# Substitutions in a minibinder against a TF-B3 domain-containing protein

The target is a TF-B3 domain-containing protein from Hevea brasiliensis, possibly a single domain of it.

Target sequence: MNIPIQFAKEFLGLDDMLVNIHGTVGKKWIVHYVTRFSKDGVFKKAKFEKGWNVFVHENQLAKDDEVDFMLDVAANDDRVIFNTVITRFG

Starting minibinder sequence: MSVLERLRRFSEETGIKAISLRARARDGSEGEAVALTVARPPGRSEEEVRALVASPNASDLPYEFEDEPPQ

Computed backbone of the complex, before any changes:
Amino acid sequence: MNIPIQFAKEFLGLDDMLVNIHGTVGKKWIVHYVTRFSKDGVFKKAKFEKGWNVFVHENQLAKDDEVDFMLDVAANDDRVIFNTVITRFG
Amino acid sequence: MSVLERLRRFSEETGIKAISLRARARDGSEGEAVALTVARPPGRSEEEVRALVASPNASDLPYEFEDEPPQ
């Protein structure tokens, strides 16, 4: 899942890290935030990779469903936290 | 300085407590970002909040502002 470059640069940084994604019933997923740079060192891509497919499957996300990833900017934790709200299309 | 410490400092300095990235699921496991939502703190205008969360190079997503609830 691609993350907009400016959001990533501003709030998540340029280094790979683990993040926690929190669901609605206290369920938690660990997902890898990864970054990619061009040969010239330009920040090109930020995404959720490993663990993302497990989140999609376990939440039964279907095409056109929307997820609000609420970045907890005041968390007192060892890892970045996104709280999620899922809006089903159908 | 850690990402977590920068986030906490950002929240303390701006009063912003929530920023949401809205993504729409696509075919397979793919997702596409469609909006950035910011909870506007009391006492700050939308222009102020936009400036606090804008990067000089940010141009890709519409911003949506929600008023922070009084509680």

All structures and effects on binding described here are computed, not measured.

## The binder's strands and helices

The first variant carries I19H. In the binder's first strand, I19 rests against target F7 and F11 and forms a backbone hydrogen bond with target L71. Versus the starting design, I19H is predicted to bind far worse. The variant cannot be placed on the target with confidence, so its contacts are unknown. A polar imidazole is plausibly a poor replacement for an aliphatic group beside phenylalanine rings. The starting sequence remains the working design.

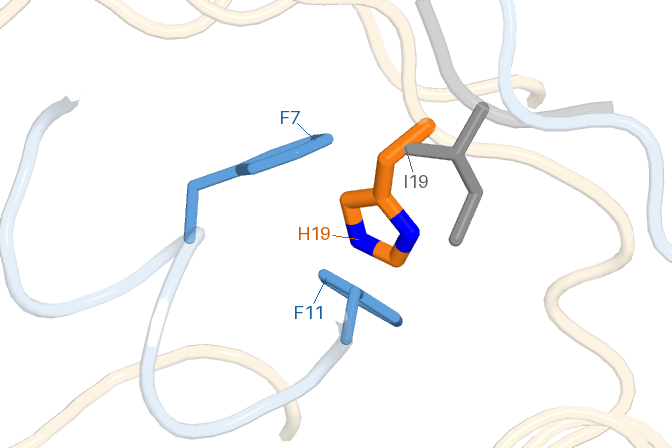
I19H beside target F7 and F11, with the old side chain in gray, the new one in orange and target residues in blue. The close-ups each come from a single predicted structure, whose polar contacts are dashed; the text follows the consensus of the predictions, so the two can differ.

L36I alters the second strand, where the leucine touches target F7. The computed call on this substitution is better binding. The isoleucine keeps F7 and also reaches target P4, while binder V3 and Y63 gain contacts with target V80 and Q6, respectively. Branching nearer the backbone suits a strand and may fit this nonpolar patch more closely. L36I enters the working design.

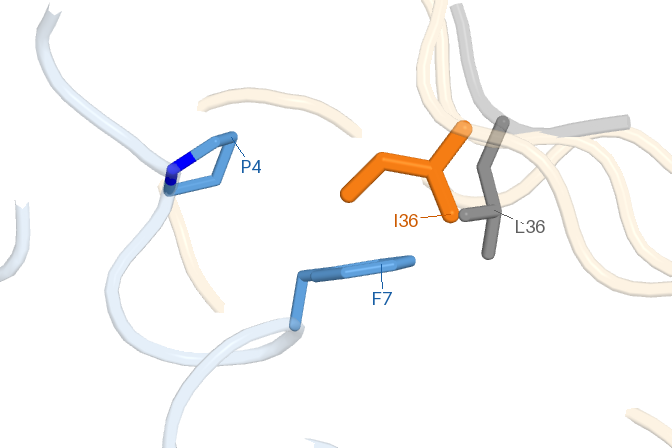
L36I with target P4 and F7.

In the first helix, L4R replaces a leucine lying against target D78, R79 and V80. Modelled binding after this substitution is reduced. The arginine hydrogen-bonds to the backbone of target D72, V73 and A75 but leaves D78, and binder V53 and Y63 lose their contacts with target F11 and Q6. The new bonds may not repay the cost of desolvating and ordering a long, charged side chain. L4 is retained.

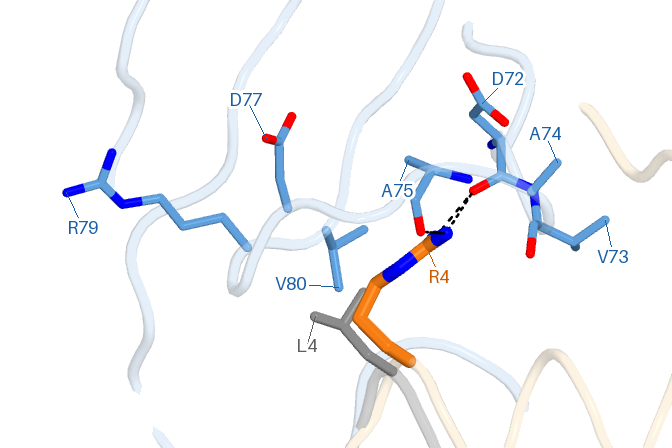
L4R beside the target loop that includes D72, V73, A75, R79 and V80.

L21A shortens a first-strand residue that contacts target I3, P4 and F7 and pairs through its backbone with F69. Engineered into the working design, it is predicted to loosen binding greatly. The alanine preserves the backbone bond and still touches P4 and F7, but no longer reaches I3. Strand pairing alone appears insufficient without the leucine's bulk to fill the space beside it, and the substitution is discarded.

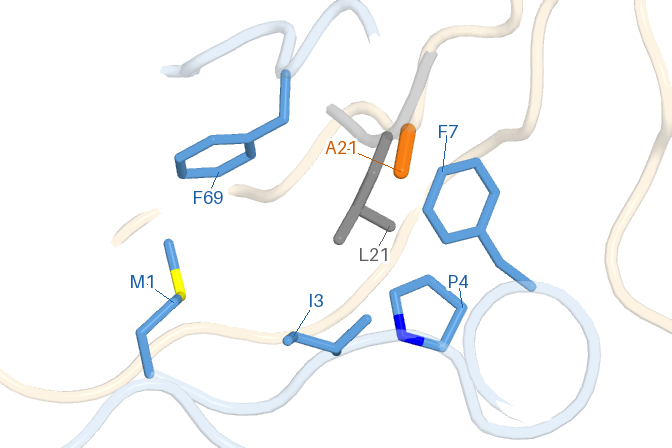
L21A among target M1, I3, P4, F7 and F69.

V53K changes a valine in the second helix that leans on target F11. Predicted affinity for this variant falls sharply. The lysine makes no persistent contact with the target, even with the acidic E10 nearby. A small hydrophobic contact has probably been exchanged for a charge that is better accommodated in water. V53 stays.

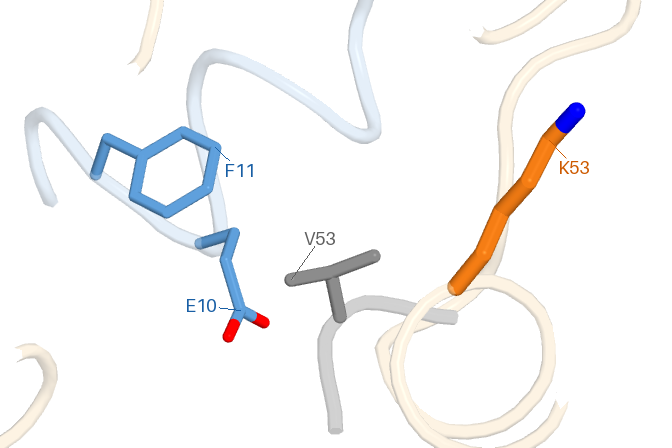
V53K near target E10 and F11.

V53A replaces the same valine, the neighbour of target F11, with a smaller nonpolar residue. Versus the working design, it is expected to bind worse, though the loss is milder than with lysine. The alanine only grazes target E10 and F11, and binder V3, R22 and Y63 each give up packing elsewhere. Together, these variants suggest that the position needs both nonpolar character and enough length to reach F11. The valine is again retained.

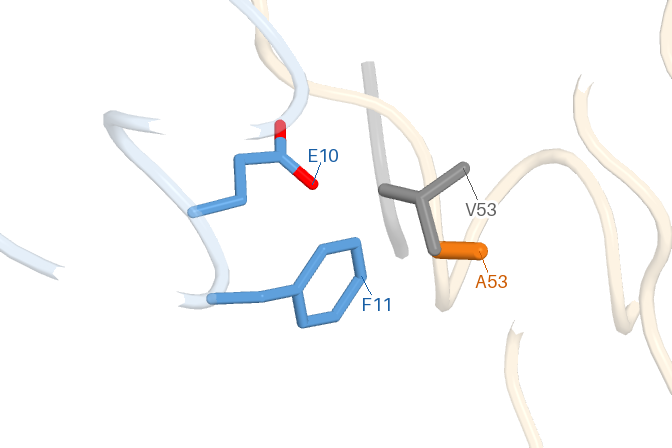
V53A near target E10 and F11.

## The turn between the strands and its surroundings

D27S removes a carboxylate from the loop joining the binder's strands, where D27 lies against target K63 and forms a salt bridge with it. The computed call is essentially no difference in binding. The serine has only a fleeting contact with K63, so the bridge seems to contribute little, as is common for ion pairs exposed to water. The working design keeps D27.

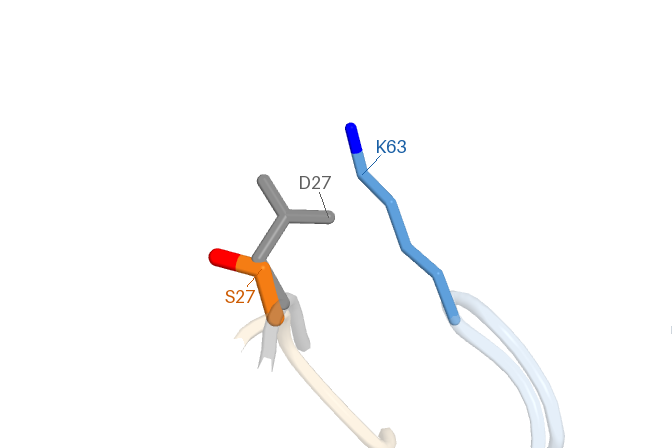
D27S with target K63.

S29G lies in the second strand, where the serine touches target N53 and hydrogen-bonds through its backbone to target W52. Predicted binding after the substitution is improved. The glycine keeps the bond to W52 and loses the N53 contact, so the contacts do not explain the gain. Glycine's wider range of backbone angles may ease the adjacent turn. S29G joins L36I in the working design.

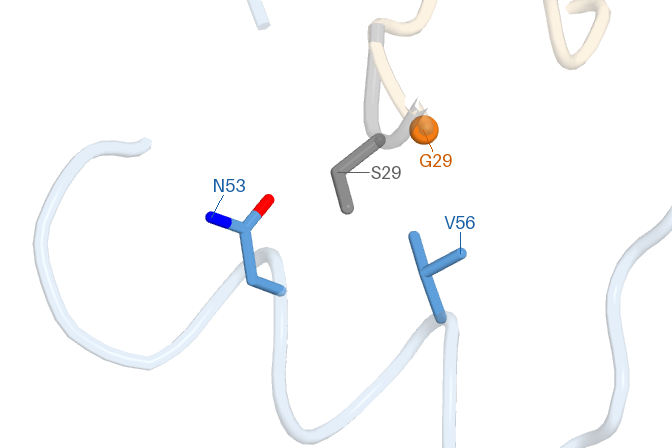
S29G near target N53 and V56.

The next variant combines R26Q and L61Y. Binder R26, in the first strand, forms a salt bridge with target D64, and binder L61, in a loop, sits against target P4. Engineered into the working design, the pair loosens modelled binding. The glutamine has no lasting partner, whereas the tyrosine keeps P4 and adds a backbone hydrogen bond to target Q6. Binder R22 also loses its salt bridge with target E66. Weaker charge pairing along the acidic target strand is a possible cause, but the substitutions cannot be judged separately. Neither is adopted.

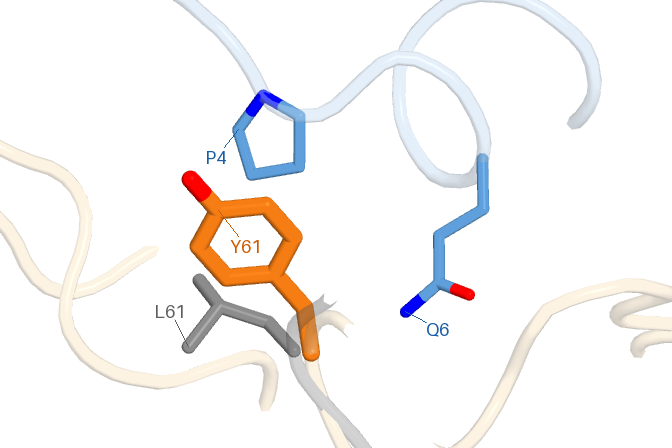
L61Y with target P4 and Q6.

## The first helix and the neighbouring sheet

V3Y and A33V enlarge two binder side chains together. V3, in the first helix, nestles against target L12, M17 and V80, while A33, in the second strand, touches target P4. Predicted affinity for this variant drops steeply. The tyrosine leaves M17 and reaches target F11, hydrogen-bonding to the backbone of F11 and L12, and the valine adds target M1. Elsewhere, binder R8 loses its backbone bond to target V73, L21 its contact with P4, and R22 its bridge to E66. The added bulk may push the binder out of position, although either substitution could be responsible. Both are set aside.

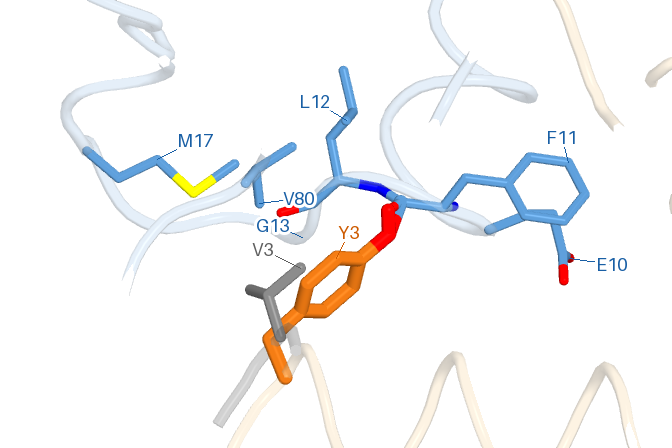
V3Y with target F11, L12, M17 and V80 and their neighbours.

L4R recurs, now in a working design that includes S29G and in which the leucine still contacts target D78, R79 and V80. Versus that design, the variant is predicted to bind worse. The arginine hydrogen-bonds to the backbone of target D72 and V73 and touches D78, but abandons R79 and V80, and the bridge from binder R22 to target E66 disappears. Polar bonds again seem a poor exchange for the leucine's fit, so L4 remains.

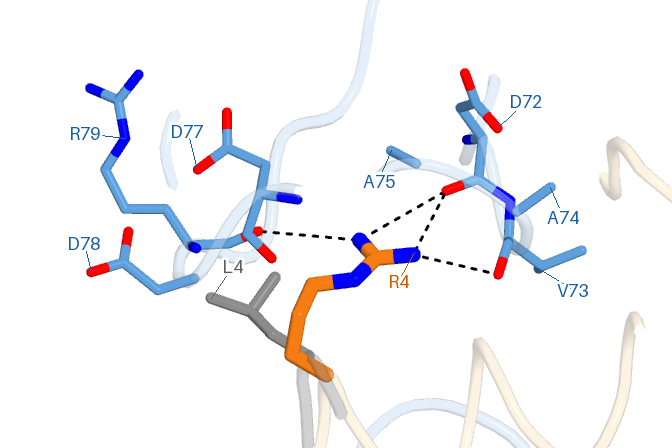
L4R beside target D72, V73, D78 and R79 and the surrounding loop.

## The first strand and the long loop

S20I and A25I both fall in the first strand. Binder S20 touches target M70, and A25 forms backbone hydrogen bonds with target D64 and D65. The computed call on the pair is better binding. I20 spans target D68 and M70, while binder R22 stops packing against D68. I25 preserves the backbone bonds and settles among target W52, L61, A62, K63 and D65. Isoleucine favours strand geometry and probably buries more nonpolar surface at both sites, though the share of each is unresolved. Both substitutions enter the working design.

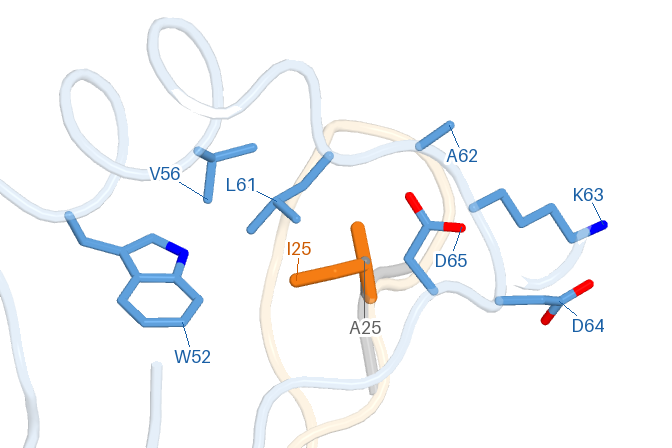
A25I among target W52, V56 and residues L61 to D65.

D27P and N57L alter separate binder loops. D27 forms its salt bridge with target K63, whereas N57 has no regular target partner. Modelled binding after the double substitution is reduced. The proline touches K63 without a charge to pair with it, and the leucine reaches target F7 and F11. Binder I36 loses target P4, however, and Y63 loses a hydrogen bond to target E10. Since D27S gave up the same bridge without evident cost, proline's rigidity or a loop rearrangement around L57 is the likelier cause. Neither is carried forward.

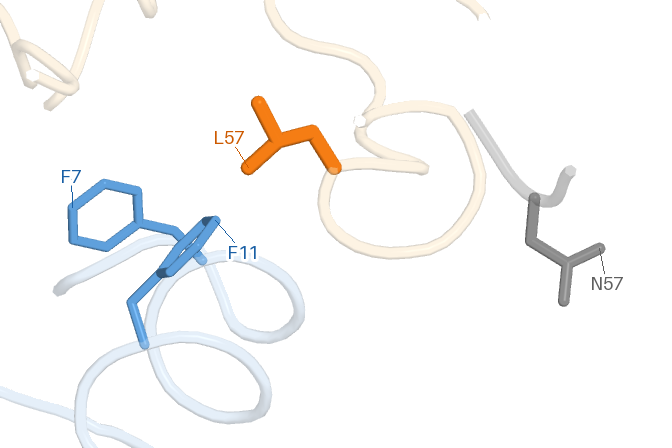
N57L near target F7 and F11, with the old binder laid onto the new pose.

I25N puts a polar side chain of similar size where the binder's isoleucine contacts target W52, L61, A62, K63 and D65. Engineered into the working design, it is expected to loosen binding. The asparagine maintains the strand pairing and hydrogen-bonds to the backbone of target L61 and A62, but its packing shrinks to L61 alone. The bond from binder Y63 to target E10 is also lost. The pocket appears to prefer hydrophobic filling to additional hydrogen bonds, and I25 is kept.

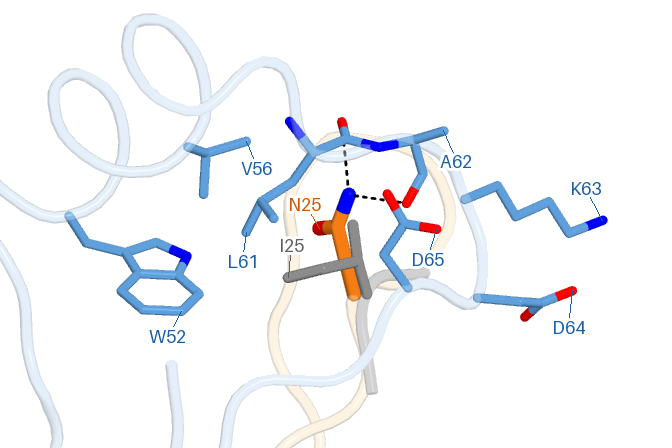
I25N among target W52, V56 and residues L61 to D65.

D60W lies in the binder's long loop, where the aspartate touches target I5 and hydrogen-bonds to the backbone of I5 and Q6. Predicted affinity for this variant goes down. The tryptophan finds no stable contact, and although binder S59 now bonds to target Q6, Y63 releases target E10. The carboxylate probably caps exposed backbone amides at the start of the target helix, a role that an indole cannot fill. D60 stays.

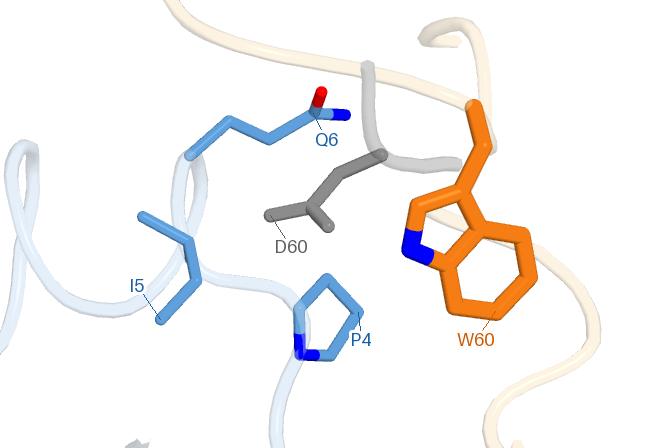
D60W with target P4, I5 and Q6.

## The flanks of the paired strand

Another variant pairs L4R with Y63F. Binder L4 lies against target D78, R79 and V80, and Y63, in the long loop, touches and hydrogen-bonds to target E10. Versus the working design, the pair is predicted to bind far worse. The arginine contacts target A75 and D78 and bonds to the backbone of D77, while the phenylalanine, lacking a hydroxyl, leaves E10 for target Q6. L4R alone cost less in earlier backgrounds, which suggests an added penalty from Y63F, but that substitution is not tested alone. Both are discarded.

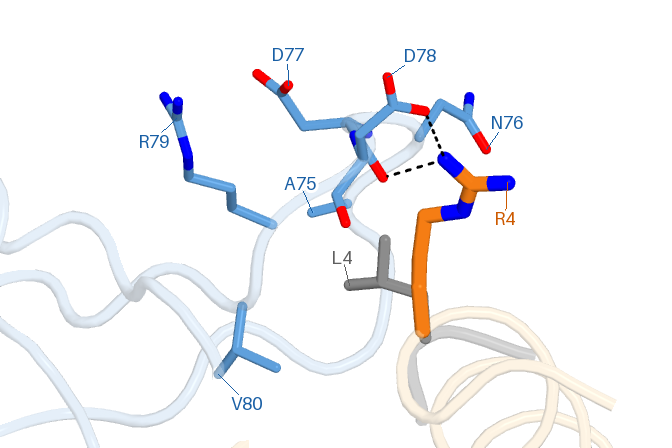
L4R beside the target loop from A75 to V80.

F10M exchanges a ring in the first helix, which rests against target F11, for a flexible chain. The computed call is worse binding. The methionine still touches F11, and binder V53 and A58 gain contacts with target F11 and Q6, but Y63 loses its bond to E10. The contacts give no clear explanation, although a rigid aromatic ring may complement F11 more closely. F10 is retained.

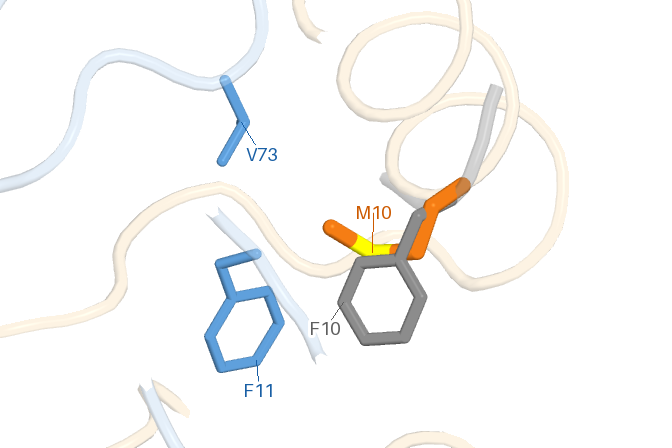
F10M with target F11 and V73.

I25V trims one carbon from the binder isoleucine that contacts target W52, L61, A62, K63 and D65. Modelled binding after this substitution is about the same. The valine preserves the backbone bonds and the contacts with target L61, A62 and D65, but falls short of W52 and K63. Taken with I25N, this suggests that a branched hydrophobic side chain matters more than its full reach. The working design keeps I25.

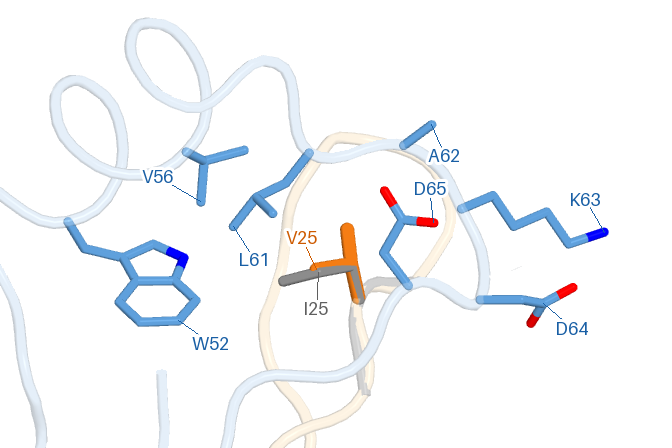
I25V among target W52, V56 and residues L61 to D65.

## The interface as a whole

The best design carries S20I, A25I, S29G and L36I. It is predicted to bind far better than the starting sequence, and its interface is modelled with confidence.

Final sequence: MSVLERLRRFSEETGIKAIILRARIRDGGEGEAVAITVARPPGRSEEEVRALVASPNASDLPYEFEDEPPQ

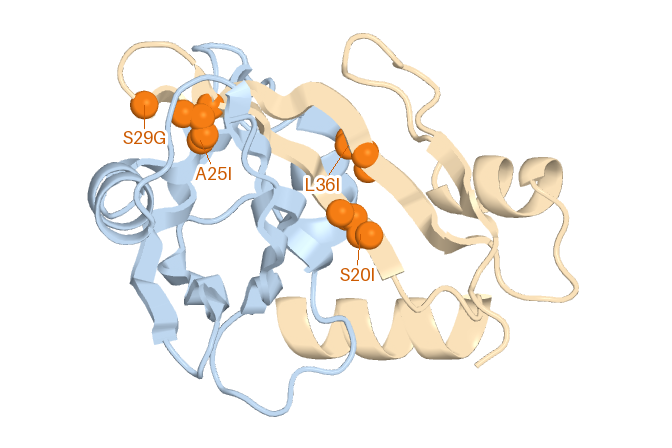
The whole final complex, with the target in pale blue, the binder in pale orange and the side chains that differ from the start as orange spheres.

The predictions favour a binder whose first strand pairs with the target edge from D64 to L71 and supports that pairing with hydrophobic side chains. Binder I19 and L21 appear central, covering the target's P4, F7 and F11 patch together with I36 and F10. Position 25 suits isoleucine or valine beside target L61 and A62, and isoleucine at position 20 accompanies it in the best design. The first helix extends the surface through V3 and L4, and valine is preferred to alanine or lysine at position 53, although its contact with target F11 comes and goes.

At the rim, the predictions favour glycine at position 29 and aspartate at position 60, facing the backbone of target I5 and Q6. The bond from binder Y63 to target E10 and the bridges from R22, R24 and R26 to target D64, E66 and D68 seem worth preserving, on less direct evidence, while the bridge from D27 appears dispensable. The changes to avoid are polar or charged residues at binder positions 4, 19, 25 and 53, smaller ones at 21 and 53, methionine in place of F10, and simultaneous enlargement of positions 3 and 33.